# Side-chain swaps in a minibinder against DinB

A leucine set among charged and polar neighbours on one helix marked the site studied here, on the damage-inducible protein DinB from Balneolaceae. All structures and binding outcomes below came from computation, not from experiment.

Target sequence: MDLKKLIAYDKWANERIFLALKKVDEPSIRKEAEKLFAHLLTAQAIWVNRIENKPPPNDLWPDLSLSEMELLIDQNKPKLQKLISQKDEITSYKNSKGEEYENSVEEVLLHLTIHGQHHRAQIAKLLRQSGVKPPATDLIFFLRQ

Starting minibinder: SEAEELLARFSAAELARMYRAVKERIRSLDPDRPEDRAELARLRRIEDVFEEALGRIYDANGGGFPEEFLRALRQ

Here is the predicted structure of the unmutated complex.
Amino acid sequence: MDLKKLIAYDKWANERIFLALKKVDEPSIRKEAEKLFAHLLTAQAIWVNRIENKPPPNDLWPDLSLSEMELLIDQNKPKLQKLISQKDEITSYKNSKGEEYENSVEEVLLHLTIHGQHHRAQIAKLLRQSGVKPPATDLIFFLRQ
Amino acid sequence: SEAEELLARFSAAELARMYRAVKERIRSLDPDRPEDRAELARLRRIEDVFEEALGRIYDANGGGFPEEFLRALRQ
Repeated sequence: MDLKKLIAYDKWANERIFLALKKVDEPSIRKEAEKLFAHLLTAQAIWVNRIENKPPPNDLWPDLSLSEMELLIDQNKPKLQKLISQKDEITSYKNSKGEEYENSVEEVLLHLTIHGQHHRAQIAKLLRQSGVKPPATDLIFFLRQ
Repeated sequence: SEAEELLARFSAAELARMYRAVKERIRSLDPDRPEDRAELARLRRIEDVFEEALGRIYDANGGGFPEEFLRALRQ
């Protein structure tokens, strides 16, 4: 499995979750699902900025509109794919306590796809609770196409 | 690049409307129908250009998207 295919999968899965999320009518469930999805997408943008030595957004849990989330899905994919050429490079960063860490760009890209799957599972549970059938987003379904 | 040409030629409002139209057209087609596959492939290539353009808009705005772009997208 190459990283380019895995990042294409991530956009494919996010698009499906986004379209299903738009169908949730119950406001408290919709707000919770939107918060998780906004976090998922914002985490991608934060890591792109870290690797590119740009200041990342400070808010890990922003309130985003549906339009903003749709735009983030689409703007994140090419940026993540562009980083594949740097996969063996080390990115250095600090946590909130100022402790320094290092990871390869490859490790970060893998982390982001796993992080995305984690939060999509949380959103799928909320979709079921609201009466919306969760979309099929298993990786193997993407690979059969 | 094609993304740079888009950004040079069109206003924020025009780009938002074009992006919305591309997304709505893609979503109206069925990837399992053979008669839709060629149009989907064409639209996906256009979508790729818009994806790069959106990244440039995001960066130029210091993160996030300009309100005039978002307003036009909601129309």

That leucine, the target's Leu71, lay against the binder's Tyr19, Leu54, Phe65, Phe69 and Leu73, with salt bridges nearby. Each mutant was compared with the template, the best design up to that point.

## 1. K23R

The binder's Lys23 formed salt bridges with the target's Glu15 and Asp74, close to the like charge of Lys11. The predicted binding outcome for K23R, relative to the template, was a large loss. No reliable bound arrangement emerged. The charge was unchanged, so arginine's broader tip may have fitted poorly.

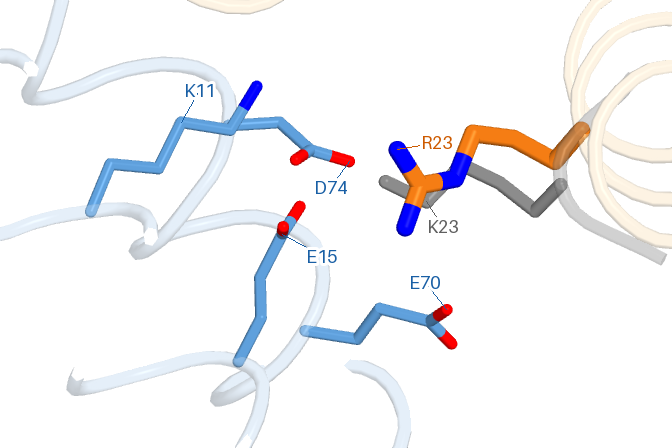
K23R near the target's Lys11, Glu15 and Asp74, with the old side chain gray, the new one orange and target residues blue. The close-ups each come from a single predicted structure, whose polar contacts are dashed; some don't hold up in repeat predictions, and the text doesn't count them.

## 2. F65Y

Phe65, in a binder loop, rested on the target's Leu71 and Gln75. Here F65Y sharply lowered predicted binding. Tyrosine kept that packing and hydrogen-bonded to Gln75, but the binder's Gly55 lost its backbone hydrogen bond to the target's Lys79. Accommodating a hydroxyl beside a nonpolar patch may have cost more than the new bond returned.

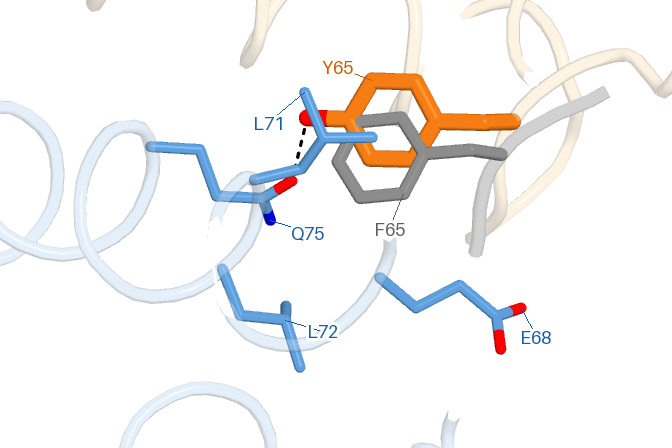
F65Y beside the target's Leu71, Leu72 and Gln75.

## 3. Y58N

Tyr58, on the binder's third helix, covered the target's Leu72 and Gln75. With Y58N, the modelled association seemed to deteriorate severely. The complex could not be placed with confidence, probably because a short, polar asparagine could not replace the ring's broad surface.

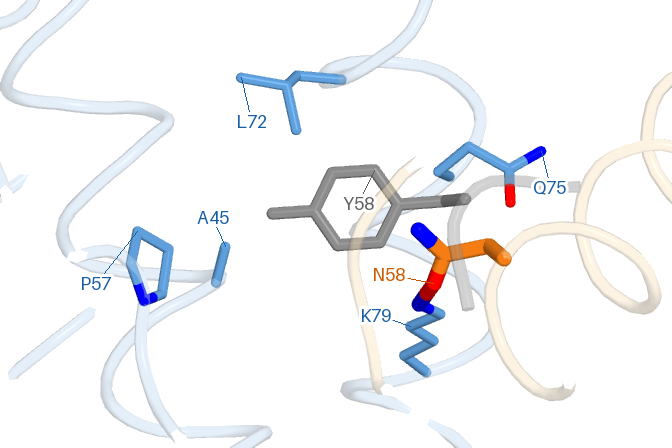
Y58N near the target's Leu72, Gln75 and Lys79.

## 4. L54M

The binder's Leu54 sat against the target's Leu71 and Gln75. L54M was predicted to underperform the template by a wide margin. It gave no dependable complex. Methionine is also hydrophobic, so leucine's compact, branched shape may have mattered.

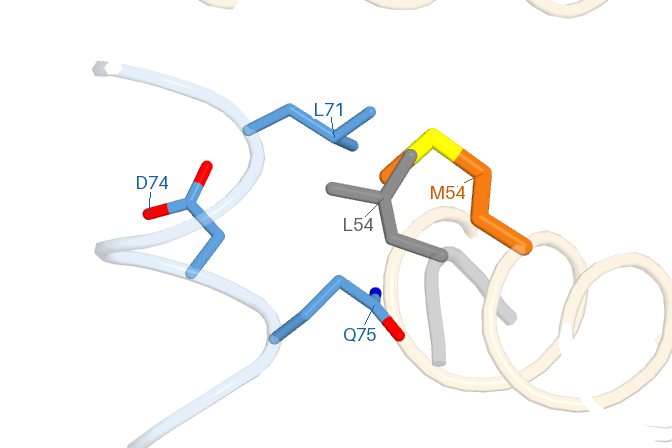
L54M facing the target's Leu71, Asp74 and Gln75.

## 5. F65E

This swap put a carboxylate where the binder's Phe65 met the target's Leu71 and Gln75. The model suggested that F65E would badly compromise binding. No convincing docking was found, consistent with the cost of stripping water from a charge beside leucine.

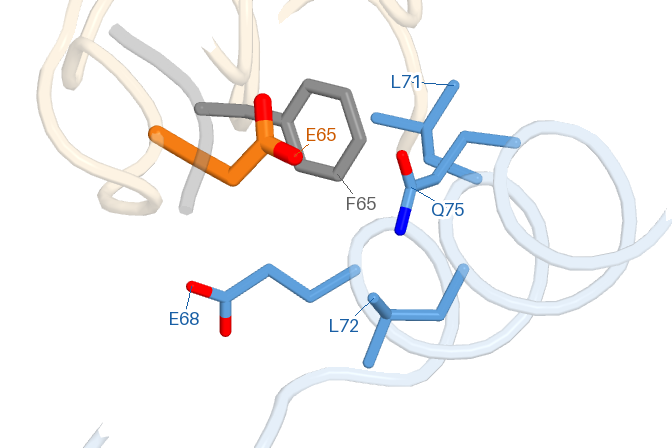
F65E, laid onto the template's pose, near the target's Leu71 and Gln75.

## 6. G55H and D59A

The backbone of the binder's Gly55 hydrogen-bonded to the target's Lys79, while Asp59 paired with that lysine and the target's Lys54. The computed outcome for G55H with D59A was a heavy loss. The bound position became uncertain. Histidine may have crowded the backbone contact, and alanine removed the charge, but their effects could not be separated.

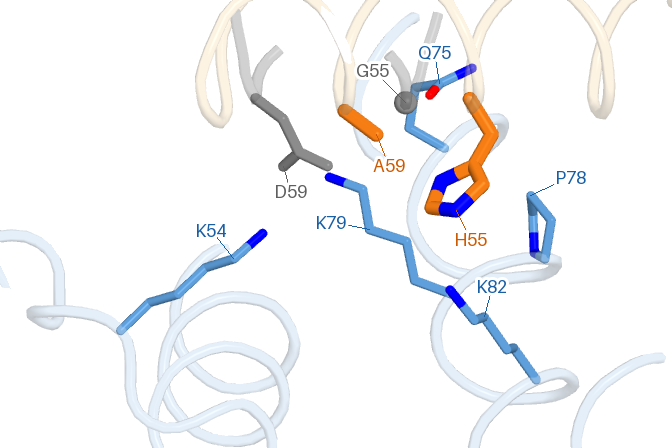
G55H and D59A near the target's Lys54, Pro78 and Lys79.

## 7. R20A and F65N

The binder's Arg20 had no lasting target contact, whereas Phe65 lay on the target's Leu71 and Gln75. Together, R20A and F65N greatly lowered predicted binding. Neither new residue held the target, and the binder shifted: its Tyr19 left Leu71, and its Lys23 exchanged the target's Glu15 for Glu70. Loss of the ring was the likelier cause, though it was not isolated.

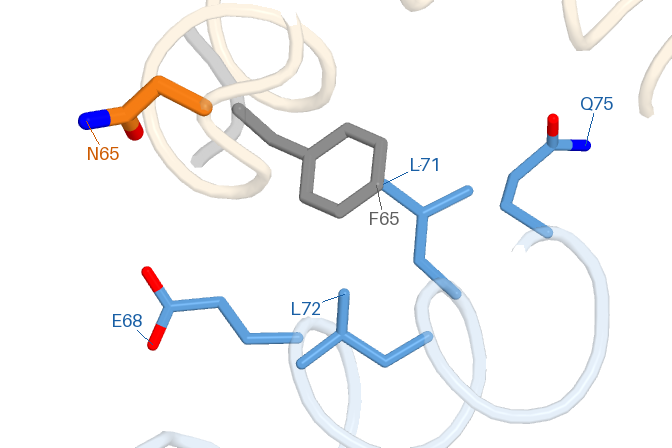
F65N near the target's Leu71, Leu72 and Gln75.

## 8. E51M

Glu51, on the binder's third helix, formed salt bridges with the target's Lys11 and Lys77 and pressed against Pro78 and the similarly charged Asp74. With E51M, predicted association appeared to weaken markedly. Methionine touched Asp74 and made a backbone hydrogen bond to Gln75, while the binder's Lys23 lost the target's Glu15. Keeping the bulk without the compensating salt bridges may have unsettled this region.

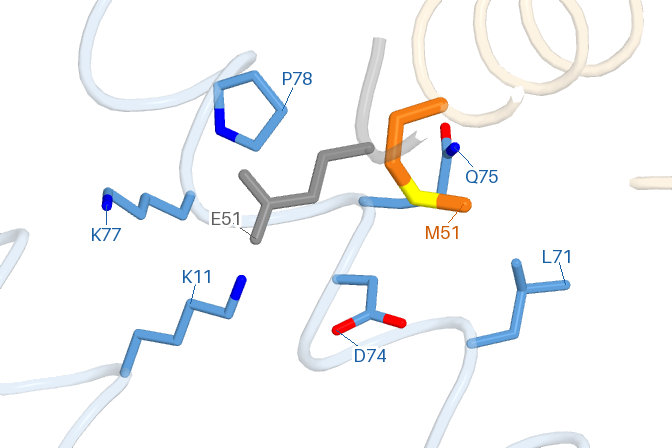
E51M among the target's Lys11, Asp74, Gln75 and Lys77.

## 9. K23Y and R27S

On the binder's second helix, Lys23 paired with the target's Glu15 and Asp74, while Arg27 paired with Glu70 and touched Leu19. The K23Y and R27S mutant ranked far below the template in predicted binding. It had no trustworthy placement. Removing these positive charges opposite an acidic surface was a plausible cause, but neither swap could be singled out.

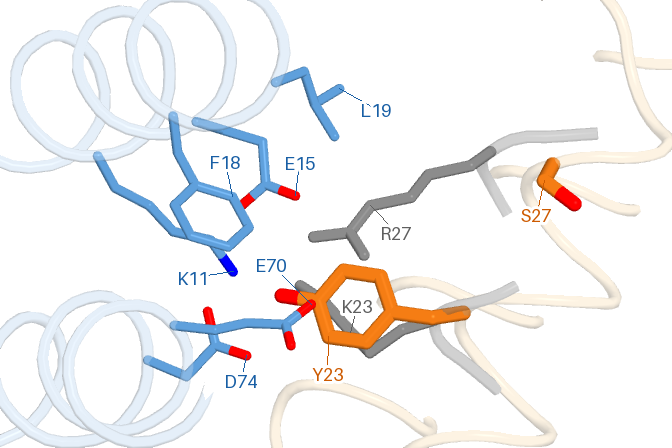
K23Y and R27S, laid onto the template's pose, near the target's Glu15, Leu19, Glu70 and Asp74.

## 10. E51R

This swap reversed the charge of the binder's Glu51, the partner of the target's Lys11 and Lys77. E51R was expected to impair binding severely. No stable placement was predicted, perhaps because a long, positive side chain was both cramped and repelled by the lysines.

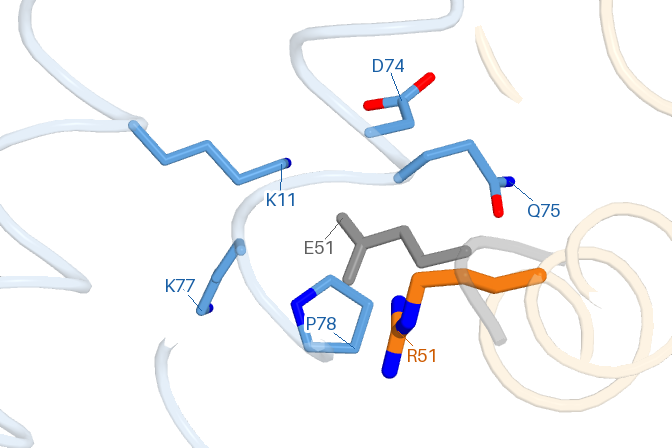
E51R near the target's Lys11, Asp74 and Lys77.

## 11. R27Y and D59Q

The binder's Arg27 touched the target's Leu19 and paired with Glu70, close to the positive Lys22; its Asp59 paired with the target's Lys54 and Lys79. The predicted result of R27Y with D59Q was a loss. Tyr27 lay across the target's Glu15, Phe18 and Leu19 and hydrogen-bonded to Glu70. Gln59 held nothing steadily, and the binder's Gly55 and Tyr58 lost Lys79 and Leu72, respectively. Those losses may have outweighed the new packing.

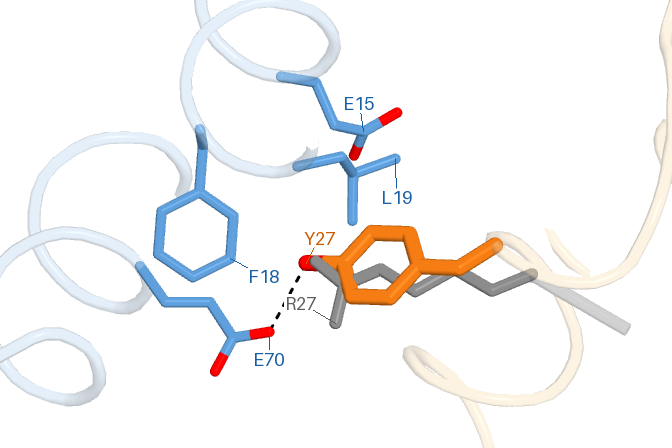
R27Y beside the target's Glu15, Phe18, Leu19 and Glu70.

## 12. R27Y

The binder's Arg27, which contacted the target's Leu19 and Glu70, was now changed alone. Here R27Y raised predicted binding, and the mutant became the template. The ring covered the target's Glu15 and Leu19 and hydrogen-bonded to Glu70. It probably supplied useful packing while removing a positive charge near the target's Lys22. The comparison also implicated D59Q in the preceding loss.

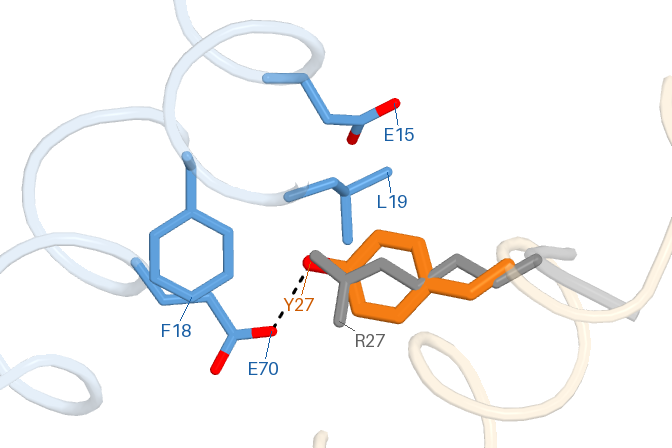
R27Y alone, near the target's Glu15, Leu19 and Glu70.

## 13. D48E and E51G

The binder's Asp48 paired with the target's Lys77, and Glu51 paired with Lys11 and Lys77 while abutting Asp74 and Pro78. With D48E and E51G, the modelled association seemed to improve, and both were carried into the template. Glu48 had no persistent partner, and Gly51 only grazed the target. Elsewhere, the binder's Tyr19 gained a hydrogen bond to the backbone of the target's Glu70, Lys23 settled against Glu70, and Glu47 against Asp74. Removing bulk and negative charge beside Asp74 may have allowed a closer fit, although neither swap was tested alone.

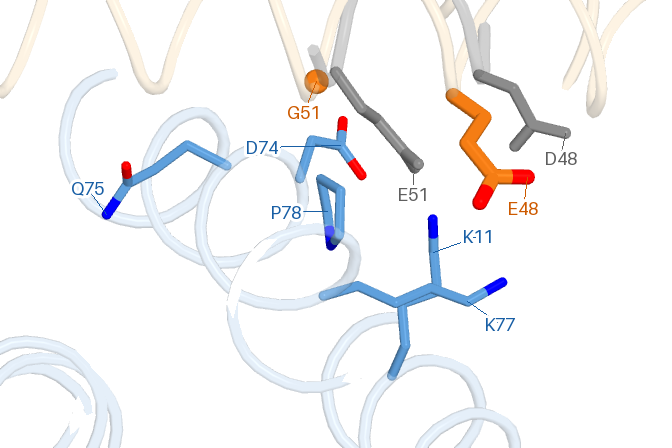
E51G and D48E near the target's Lys11, Asp74, Lys77 and Pro78.

## 14. G51Q and G55Y

The binder's Gly51 skimmed the target's Asp74, Gln75 and Pro78, and Gly55 bonded through its backbone to Lys79. G51Q with G55Y was computed to fall well short of the template. Gln51 met Asp74 and Tyr55 met Lys79, but the binder's Tyr19 lost Leu71 and its bond to the Glu70 backbone. Added bulk at either position may have wedged the helices apart.

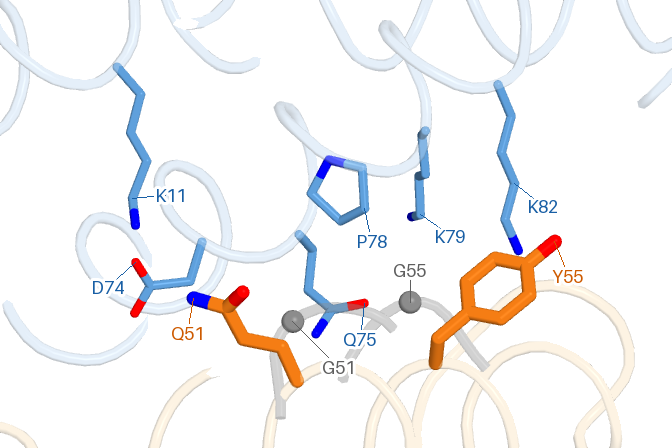
G51Q and G55Y near the target's Asp74, Pro78 and Lys79.

## 15. R20K

In the current template, the binder's Arg20 formed a salt bridge with the target's Glu70. R20K would, by prediction, leave binding essentially untouched, so it was not adopted. Lysine made no steady contact, while the binder's Tyr27 gained packing against Glu70. The bridge was apparently dispensable.

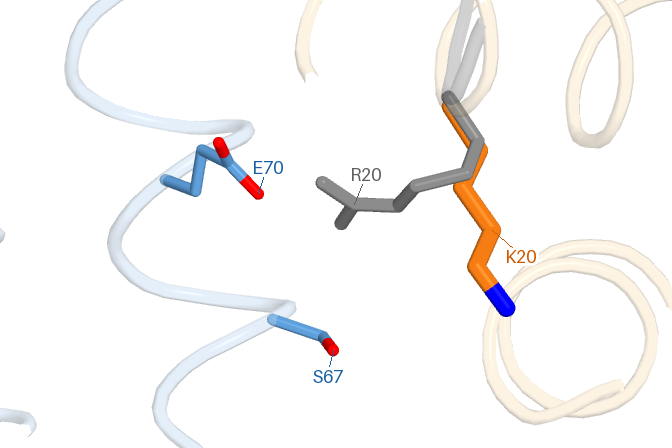
R20K near the target's Ser67 and Glu70.

## 16. Y19R and R74V

The binder's Tyr19 lay on the target's Glu70, Leu71 and Asp74, hydrogen-bonding to Asp74 and the Glu70 backbone; its Arg74 just brushed the target's Ser67. The predicted outcome for Y19R with R74V was a large loss. The model settled on no clear complex. Tyrosine's central position made its removal the likelier cause, though R74V could not be excluded.

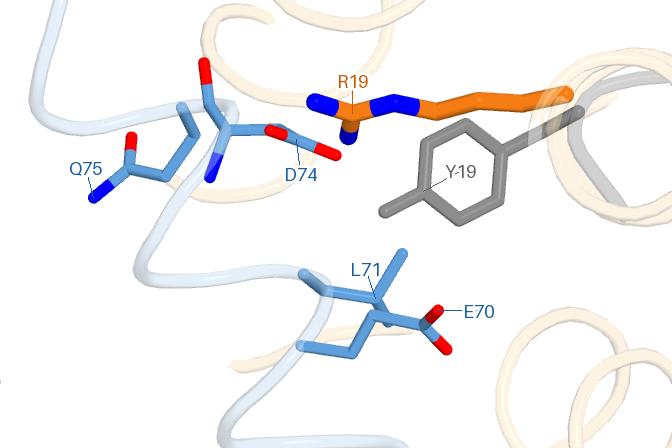
Y19R, laid onto the template's pose, near the target's Glu70, Leu71 and Asp74.

## 17. F65W

The binder's Phe65 now rested on the target's Leu71 and Leu72. Here F65W kept predicted binding about steady, and phenylalanine was retained. Tryptophan covered these leucines and reached Gln75, though the binder's Gly55 lost its bond to Lys79. Alongside the tyrosine, glutamate and asparagine mutants, this suggested that a largely nonpolar ring mattered more than exact size.

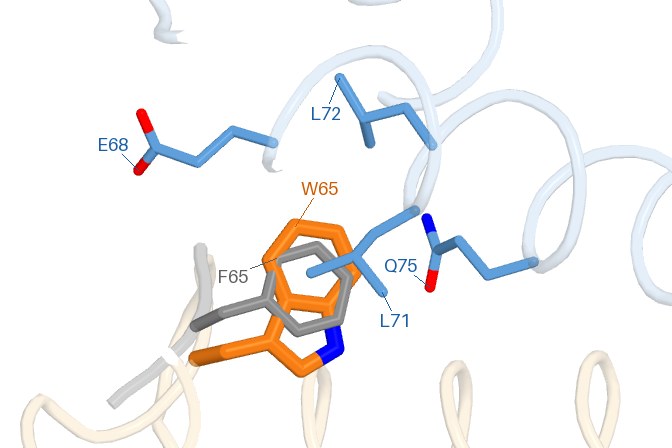
F65W against the target's Leu71, Leu72 and Gln75.

## 18. E47H

Glu47, on the binder's third helix, paired with the target's Lys11 and touched Asp74, close to the negative charges of that residue and Glu15. With E47H, predicted association seemed to deteriorate. Histidine packed against Asp74 and hydrogen-bonded to it, but the Lys11 bridge vanished and the binder's Tyr27 left Glu15. The neutral bond was probably a poor substitute for the charge pair.

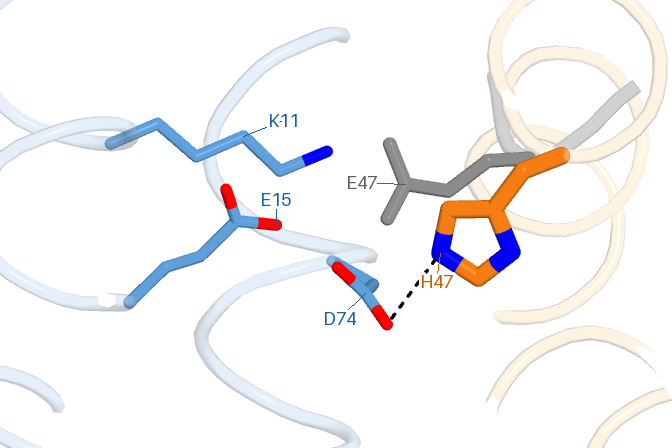
E47H among the target's Lys11, Glu15 and Asp74.

## 19. R44E

The binder's Arg44 paired with the target's Glu15 while lying near the like-charged Lys11. R44E roughly matched the template in predicted binding and was not kept. Glutamate found no regular partner, so the lost attraction and the relieved repulsion may have cancelled.

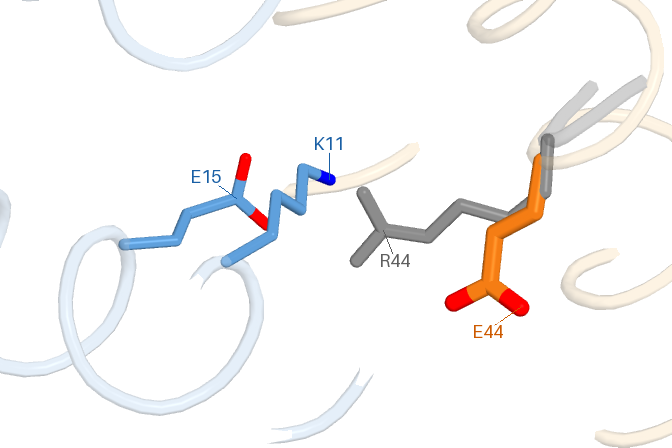
R44E near the target's Lys11 and Glu15.

## What the predictions favored

The best design carried R27Y, D48E and E51G. It had a confidently modelled interface and better predicted binding than the start.

Final minibinder: SEAEELLARFSAAELARMYRAVKERIYSLDPDRPEDRAELARLRRIEEVFGEALGRIYDANGGGFPEEFLRALRQ

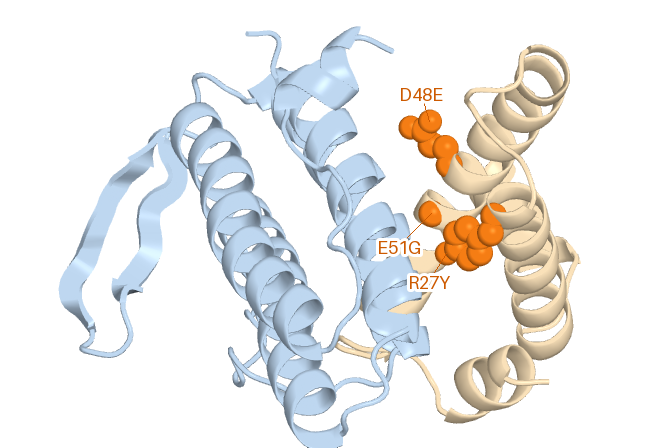
The final complex, with the target pale blue, the binder pale orange and side chains that differ from the start as orange spheres.

The predictions favored a hydrophobic centre over the target's Leu71 and Leu72, built from the binder's Tyr19, Leu54, Tyr58 and phenylalanine or tryptophan at 65. The binder's Phe69 and Leu73 also covered Leu71 but were never varied. At the edge, tyrosine was preferred to arginine at binder position 27, opposite the target's Leu19 and Glu70.

Around that centre, the models favored lysine at binder position 23 for the target's Glu15 and Asp74, glutamate at 47 for Lys11, and aspartate at 59 for Lys54 and Lys79. The salt bridges from binder positions 20 and 44 appeared expendable. Glycine suited positions 51 and 55, though that evidence came from paired swaps.

The changes to avoid, on these predictions, were added bulk at binder positions 51 and 55, strongly polar groups at 65, a small polar residue at 58, and even the conservative K23R and L54M. A new hydrogen bond was no guarantee of better predicted binding when established contacts were lost with it.